Side-chain changes in a nanobody designed against a nucleoside diphosphate kinase regulator

The starting design was a 113-residue nanobody, modelled against several strands and an adjoining loop of the nucleoside diphosphate kinase regulator from Erythrobacteraceae. Every structure and binding outcome here was computed rather than measured.

Target: MSNADQSRPAIHLLDSEADRIADLAYMSKAKAPQAAARLIEEIDRAQIHTSDSLPDDVVTMLSEVDFIDENSGTSRSVTLVWPSEANIDEGRLSILSLVGSGLIGMQQGSSIEWPDRSDTPHILRIEKVSQPARPATEGDNSL

Starting nanobody: DVQLQASGGGSVQAGGSLRLSCVASQNLSNAVLVGWYRQVPGSQRERVALIFLERIYYAGSVEGRFTISRDNAKNSIYLQMNNLKPEDSAVYYCRALFRKAYWGQGTQVTVSS

Predicted starting complex, target first:
Amino acid sequence: MSNADQSRPAIHLLDSEADRIADLAYMSKAKAPQAAARLIEEIDRAQIHTSDSLPDDVVTMLSEVDFIDENSGTSRSVTLVWPSEANIDEGRLSILSLVGSGLIGMQQGSSIEWPDRSDTPHILRIEKVSQPARPATEGDNSL
Amino acid sequence: DVQLQASGGGSVQAGGSLRLSCVASQNLSNAVLVGWYRQVPGSQRERVALIFLERIYYAGSVEGRFTISRDNAKNSIYLQMNNLKPEDSAVYYCRALFRKAYWGQGTQVTVSS
């Protein structure tokens, strides 16, 4: 058995996002094979939540994620977005990126491994998750 | 607030080289992105080269000719520009992104044929 399989807790997904993330992963197998494979694997074993049951410190779409690089001790921040909204110039990181596919559904205090430009791994630990303002769903959104 | 001061621009002949420098008033190690952008009058500012989360990205038009680097001990970002072409003429701006973006004042690069 693989140690990687034993060391990784299940991710947490919003029910309102899970199907879209799955569809995206399957449609992106050719263009982003590493991220797609990771997403498909993680979705298969994910815990699915309603918005009421999801902990506030779980990375969802549009979350701002503060993390520490444990190698250097530096803190940095990105926003996790859908691929059409990606803008690296503004720190808006696609879910289909290597780092983005590792962040989705992870809880504050969890860590991901990320290679630098020389393929040396960095351990990035999630320090804080800030959620976006949510649109009102109890009122009719159409006018 | 972070202040960035860009320098090293000038006039050169096509095929020449320039090295741009950008000195920050604060430590750049916490910036999620540092980079260089350029703007020709009447056009949108465009990306030239970035360092984002330890990965380097270049615009296709400069790849192989330009090299971005940084020296965190000196709070500096550099852009080595080789084999310059007239279409590289622009004002070059350095940028650092923490939770918000900070821009340098720009340095003019002019490449004559």

Numbering runs sequentially along each chain, without an antibody scheme. The target loop presented Ile88, Asp89 and Glu90. The binder's Phe52 and Tyr57 in CDR2 rested against Ile88, framework Tyr37 and Arg47 held Asp89, and Arg95 and Leu97 in CDR3 met Glu90. On the strands, target Arg76 engaged the CDR1 backbone and binder Glu54, while target Glu64 and Asp66 paired with binder Arg99. Each mutant was made from the best binder so far, the incumbent, and compared with it.

The first mutant changed leucine 28 to isoleucine in CDR1 and isoleucine 56 to threonine in CDR2. Its predicted grip neither tightened nor loosened appreciably. Neither position touched the target consistently before or after, which probably explained the indifference. The starting design stayed.

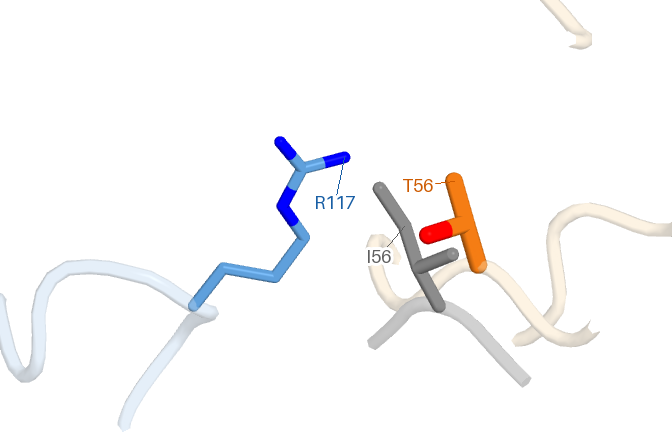
Isoleucine 56 to threonine near target Arg117, with the old side chain gray, the new one orange and target residues blue. These views use one predicted model apiece and draw its polar contacts as dashes; the text counts only contacts that most of the models share.

Changing leucine 97 to tyrosine in CDR3 seemed to hurt predicted binding badly. Leucine had lain against target Glu90, whereas the mutant could not be placed reliably on the target. The ring may have been too bulky, but there were no trustworthy contacts to check that against.

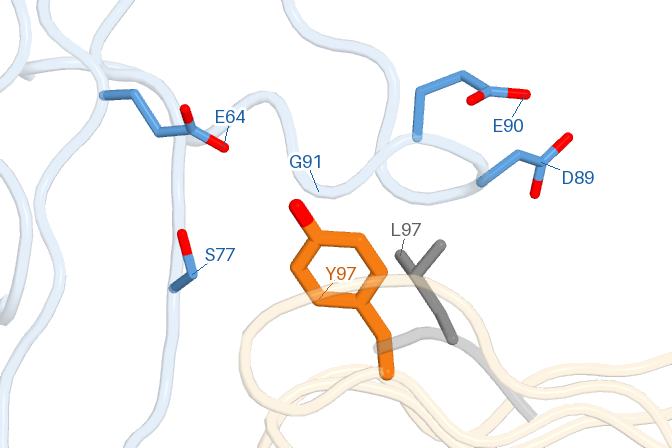
Leucine 97 to tyrosine, with target Glu64, Ser77, Asp89, Glu90 and Gly91.

According to the prediction, leucine 33 to alanine in CDR1 made the binder better at holding the target. Leucine had pressed on target Asp89, while alanine only grazed Ile88. Binder Arg47 gained packing against Ile88, so trimming a greasy side chain beside an acid may have let the loop settle better. The gain came despite the loss of binder Glu54's salt bridge to target Arg76 and of packing by binder Leu53 and Arg55 on target Phe67 and Trp114, respectively. This mutant became the incumbent.

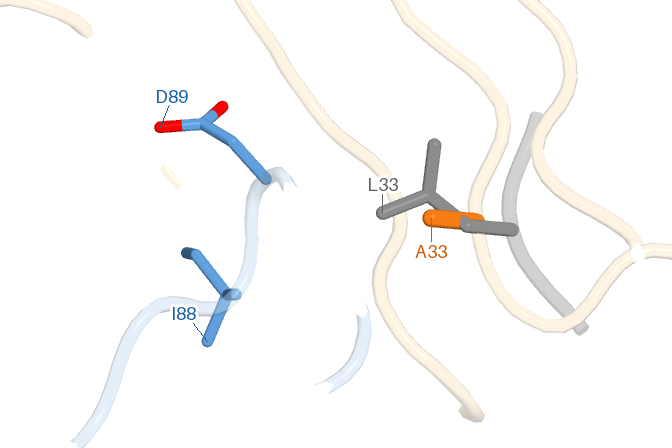
Leucine 33 to alanine, with target Ile88 and Asp89.

Engineered together into the incumbent, leucine 50 to arginine in CDR2 and arginine 99 to threonine in CDR3 greatly loosened modelled binding. Leu50 had packed against target Ile88, and Arg99 had formed salt bridges with target Glu64 and Asp66. No dependable arrangement emerged for the mutant. Adding charge to a hydrophobic contact and removing it from an acidic patch could both have hurt, and this pair could not separate the two.

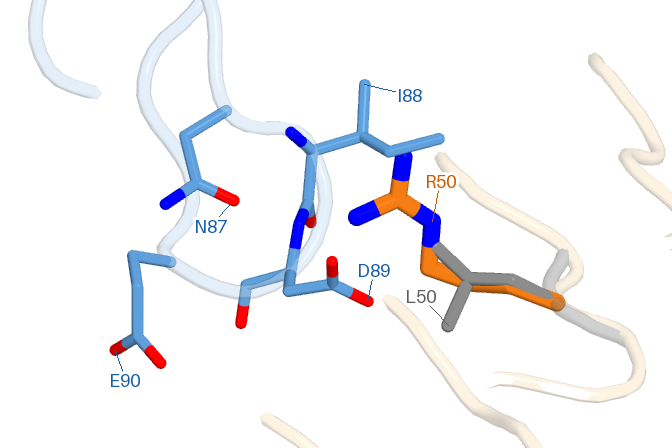
Leucine 50 to arginine, overlaid on the earlier design's pose, with target Asn87, Ile88, Asp89 and Glu90.

Leucine 97 to tyrosine was then scored again, now alongside Ala33, and its predicted binding was judged worse than the incumbent's. This time tyrosine kept the packing on target Glu90, reached Gly91 and hydrogen-bonded to the Glu90 backbone. Binder Glu54 regained its salt bridge to target Arg76, and binder Arg95 gained packing on target Asp89. These added contacts did not explain the decline, a reminder that more interactions need not make a better design.

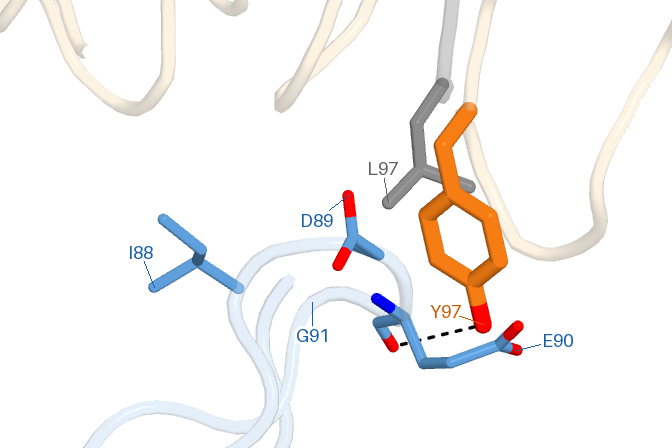
Leucine 97 to tyrosine, with target Ile88, Asp89, Glu90 and Gly91.

Serine 29 to leucine in CDR1, combined with leucine 97 to lysine in CDR3, probably gave a better binder, going by the calculation. Position 29 kept its backbone hydrogen bond to target Arg76 and added packing against Thr74. Lys97 lay against target Glu90 as leucine had, and its positive charge plausibly suited the acidic loop, although it formed no salt bridge. Binder Glu54 also paired with Arg76 again. Neither substitution was tested alone, so neither could claim the credit, and both joined Ala33 in the incumbent.

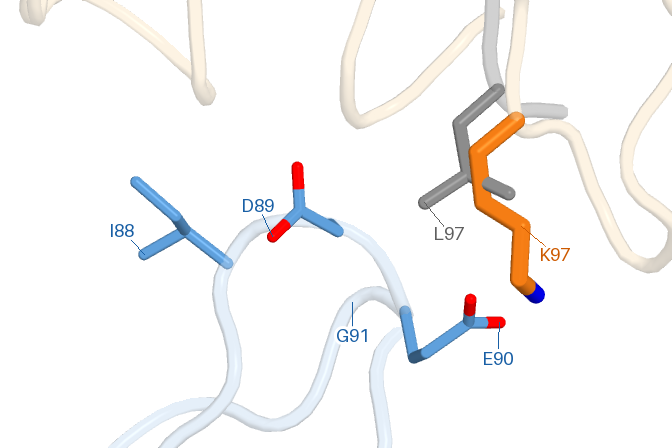
Leucine 97 to lysine, with target Ile88, Asp89, Glu90 and Gly91.

With leucine 53 to isoleucine and arginine 55 to leucine, both in CDR2, the computed grip loosened. Leu53 had brushed target Phe67, Arg76 and Leu93, whereas isoleucine settled against Arg76. Arg55 had packed against target Arg117 despite their like charges, and leucine hardly reached it. Binder Arg99 gained a hydrogen bond to target Ser77. Relieving the repulsion may have cost useful packing, or the beta-branched isoleucine may have fitted the CDR poorly. Neither was kept.

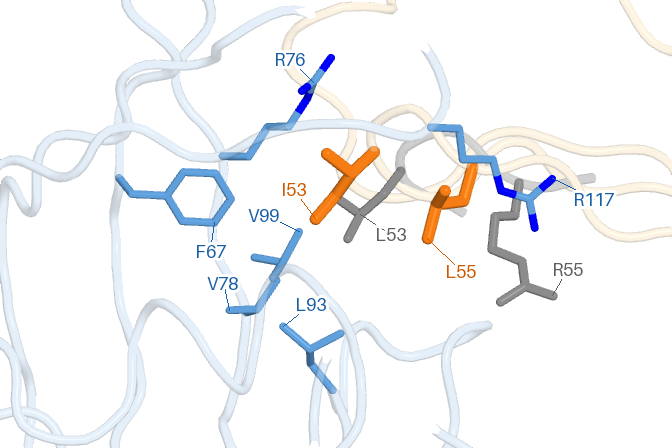
Leucine 53 to isoleucine and arginine 55 to leucine, with target Phe67, Arg76, Leu93 and Arg117.

The prediction for lysine 97 to arginine was a binder worse at holding the target. Arginine retained the charge and the packing on target Glu90 and added a hydrogen bond to that residue's backbone, but binder Glu54 lost its salt bridge to target Arg76. Tyrosine had made the same backbone bond and also fared worse, suggesting that a large, flat end group suited this position poorly. Lys97 stayed.

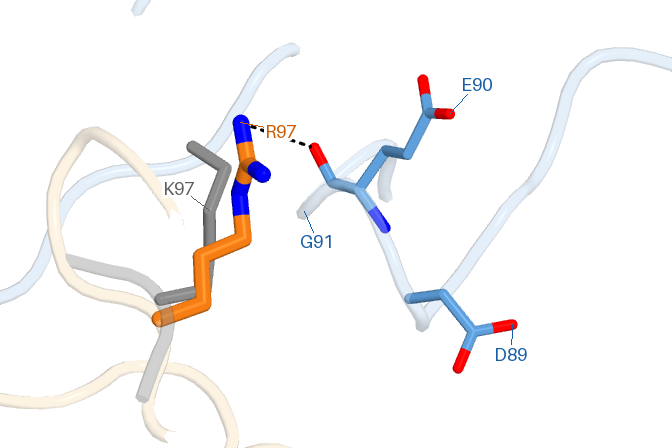
Lysine 97 to arginine, with target Asp89, Glu90 and Gly91.

Built into the incumbent, arginine 99 to glutamine weakened predicted binding. The salt bridges to target Glu64 and Asp66 gave way to glancing contact with those residues and Ser77. Polarity alone was apparently not enough when the side chain was shorter and uncharged.

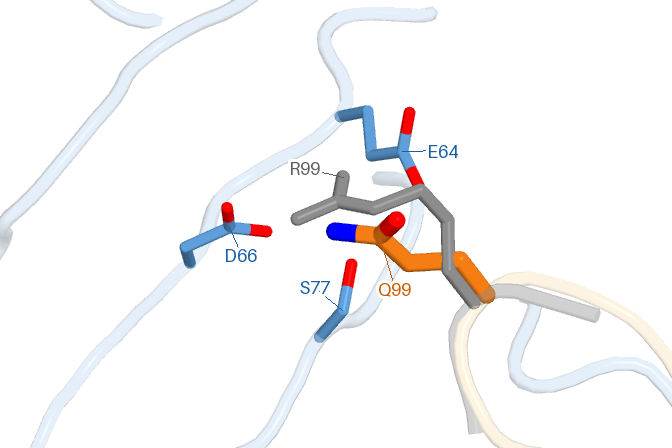
Arginine 99 to glutamine, with target Glu64, Asp66 and Ser77.

Arginine 99 to threonine, this time alone, was compared with the incumbent, and its modelled binding was judged worse. Threonine lost the salt bridges and only skimmed target Glu64, consistent with a need for reach and positive charge. The decline was smaller than when it accompanied Arg50, hinting that Arg50 had done harm too, though the incumbent had since changed.

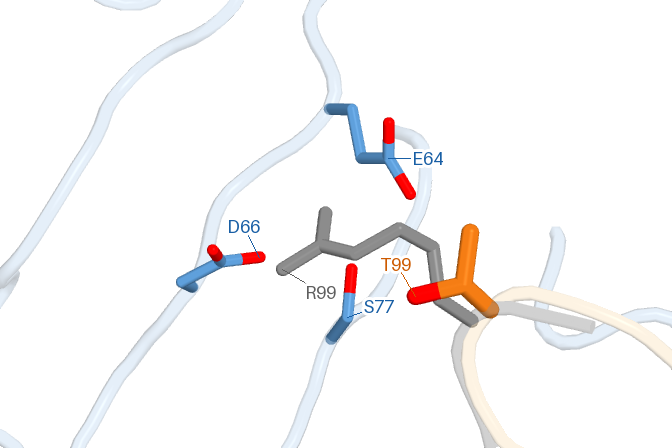
Arginine 99 to threonine, with target Glu64, Asp66 and Ser77.

Phenylalanine 52 to leucine with tyrosine 57 to phenylalanine, both in CDR2, gave what was expected to be a far worse binder. Both positions still touched target Ile88, but position 52 lost target Leu93 and the nanobody shifted on the target. The Phe52 ring may have braced the pose by spanning loop and strand. Tyr57 lost its hydroxyl at the same time, however, so the blame could not be assigned.

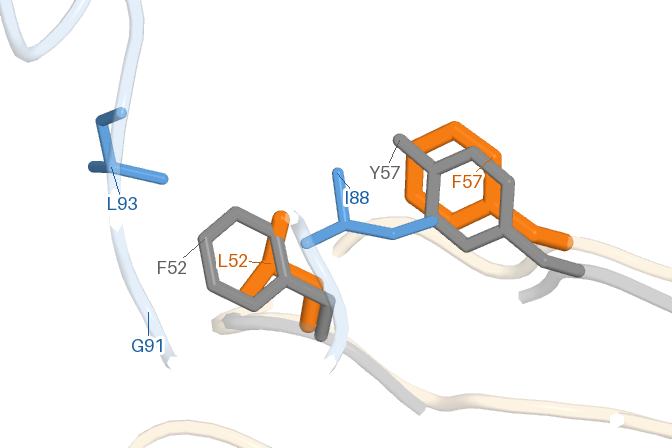
Phenylalanine 52 to leucine and tyrosine 57 to phenylalanine, with target Ile88, Gly91 and Leu93.

After arginine 99 to aspartate, the modelled grip loosened sharply. Where arginine had bridged target Glu64 and Asp66, aspartate made no lasting contact. An acid facing acids probably added repulsion to the lost attraction, which would explain a larger drop than with glutamine or threonine alone.

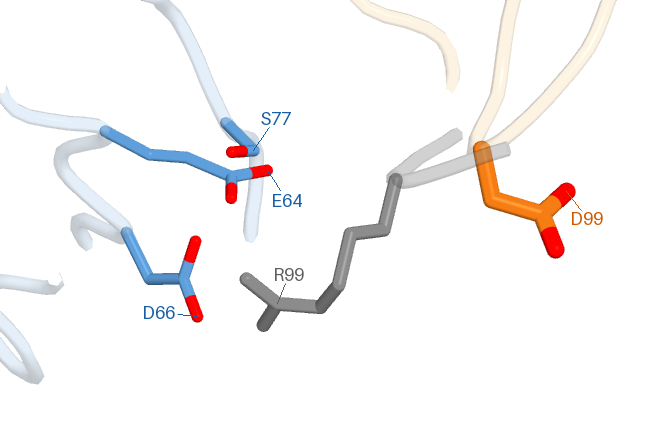
Arginine 99 to aspartate, with target Glu64, Asp66 and Ser77.

Leucine 50 to histidine appeared to hurt computed binding severely. Leucine had supplied a nonpolar surface for target Ile88, and with histidine no convincing placement was found. A rigid, polar ring was presumably a poor match for that aliphatic side chain.

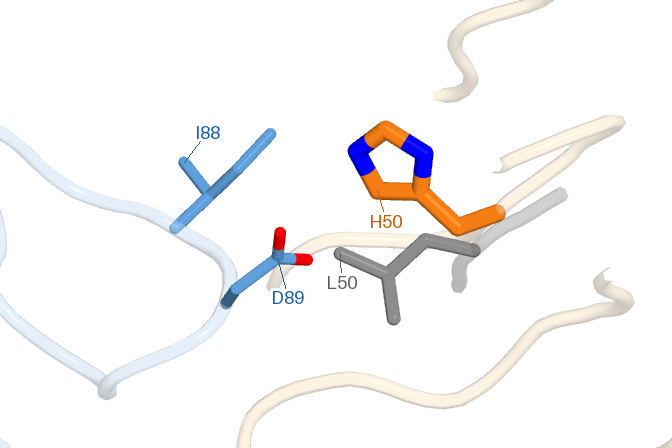
Leucine 50 to histidine, with target Ile88 and Asp89.

By the prediction, leucine 50 to isoleucine left the binder about as good at holding the target. Isoleucine rested on target Ile88 just as leucine had, suggesting that size and hydrophobicity mattered more here than branching. The incumbent kept Leu50.

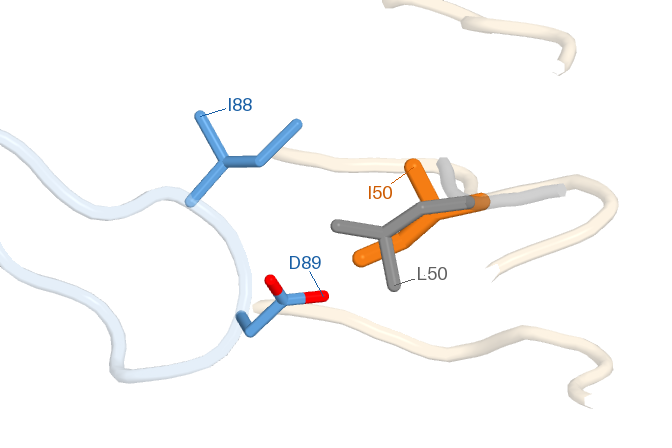
Leucine 50 to isoleucine, with target Ile88 and Asp89.

Introduced into the incumbent, leucine 50 to aspartate greatly weakened predicted binding. Without the leucine against target Ile88, the mutant had no reliable docked position. Burying a carboxylate there would probably have been costly, and nearby target Asp89 may have repelled it.

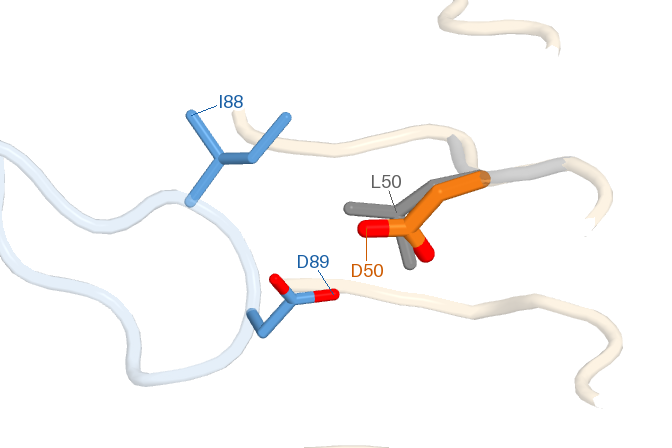
Leucine 50 to aspartate, overlaid on the earlier design's pose, with target Ile88 and Asp89.

The best design overall carried serine 29 to leucine, leucine 33 to alanine and leucine 97 to lysine. Its predicted binding was far better than the starting design's, with moderate confidence in the modelled interface.

Final nanobody: DVQLQASGGGSVQAGGSLRLSCVASQNLLNAVAVGWYRQVPGSQRERVALIFLERIYYAGSVEGRFTISRDNAKNSIYLQMNNLKPEDSAVYYCRAKFRKAYWGQGTQVTVSS

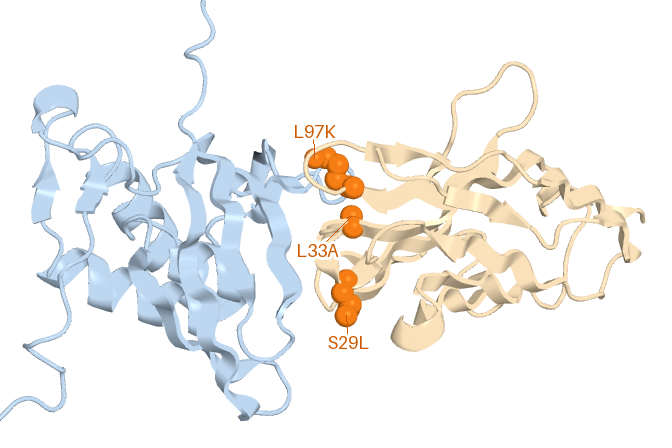
The whole final complex, with the target pale blue, the binder pale orange and the side chains that differ from the start as orange spheres.

The predictions favored a binder that surrounded target Ile88 with hydrophobic side chains: leucine or isoleucine at 50, and the Phe52 and Tyr57 pair, with Phe52 also reaching target Leu93. They favored arginine at 99 to meet target Glu64 and Asp66. Binder Tyr37, Arg47 and Arg95 supplied hydrogen bonds and salt bridges to the acidic loop, and Glu54 paired with target Arg76, though none of these was varied. Around that core, the preferred choices were a small alanine at 33 and, as a pair, leucine at 29 and lysine at 97.

The predictions argued against polar or charged residues at binder position 50, neutral or especially acidic replacements at 99, and tyrosine or arginine at 97. They also favored leaving Leu53 and Arg55 together as they were. Neither an extra hydrogen bond nor the removal of a like-charge pair was enough to signal a better design.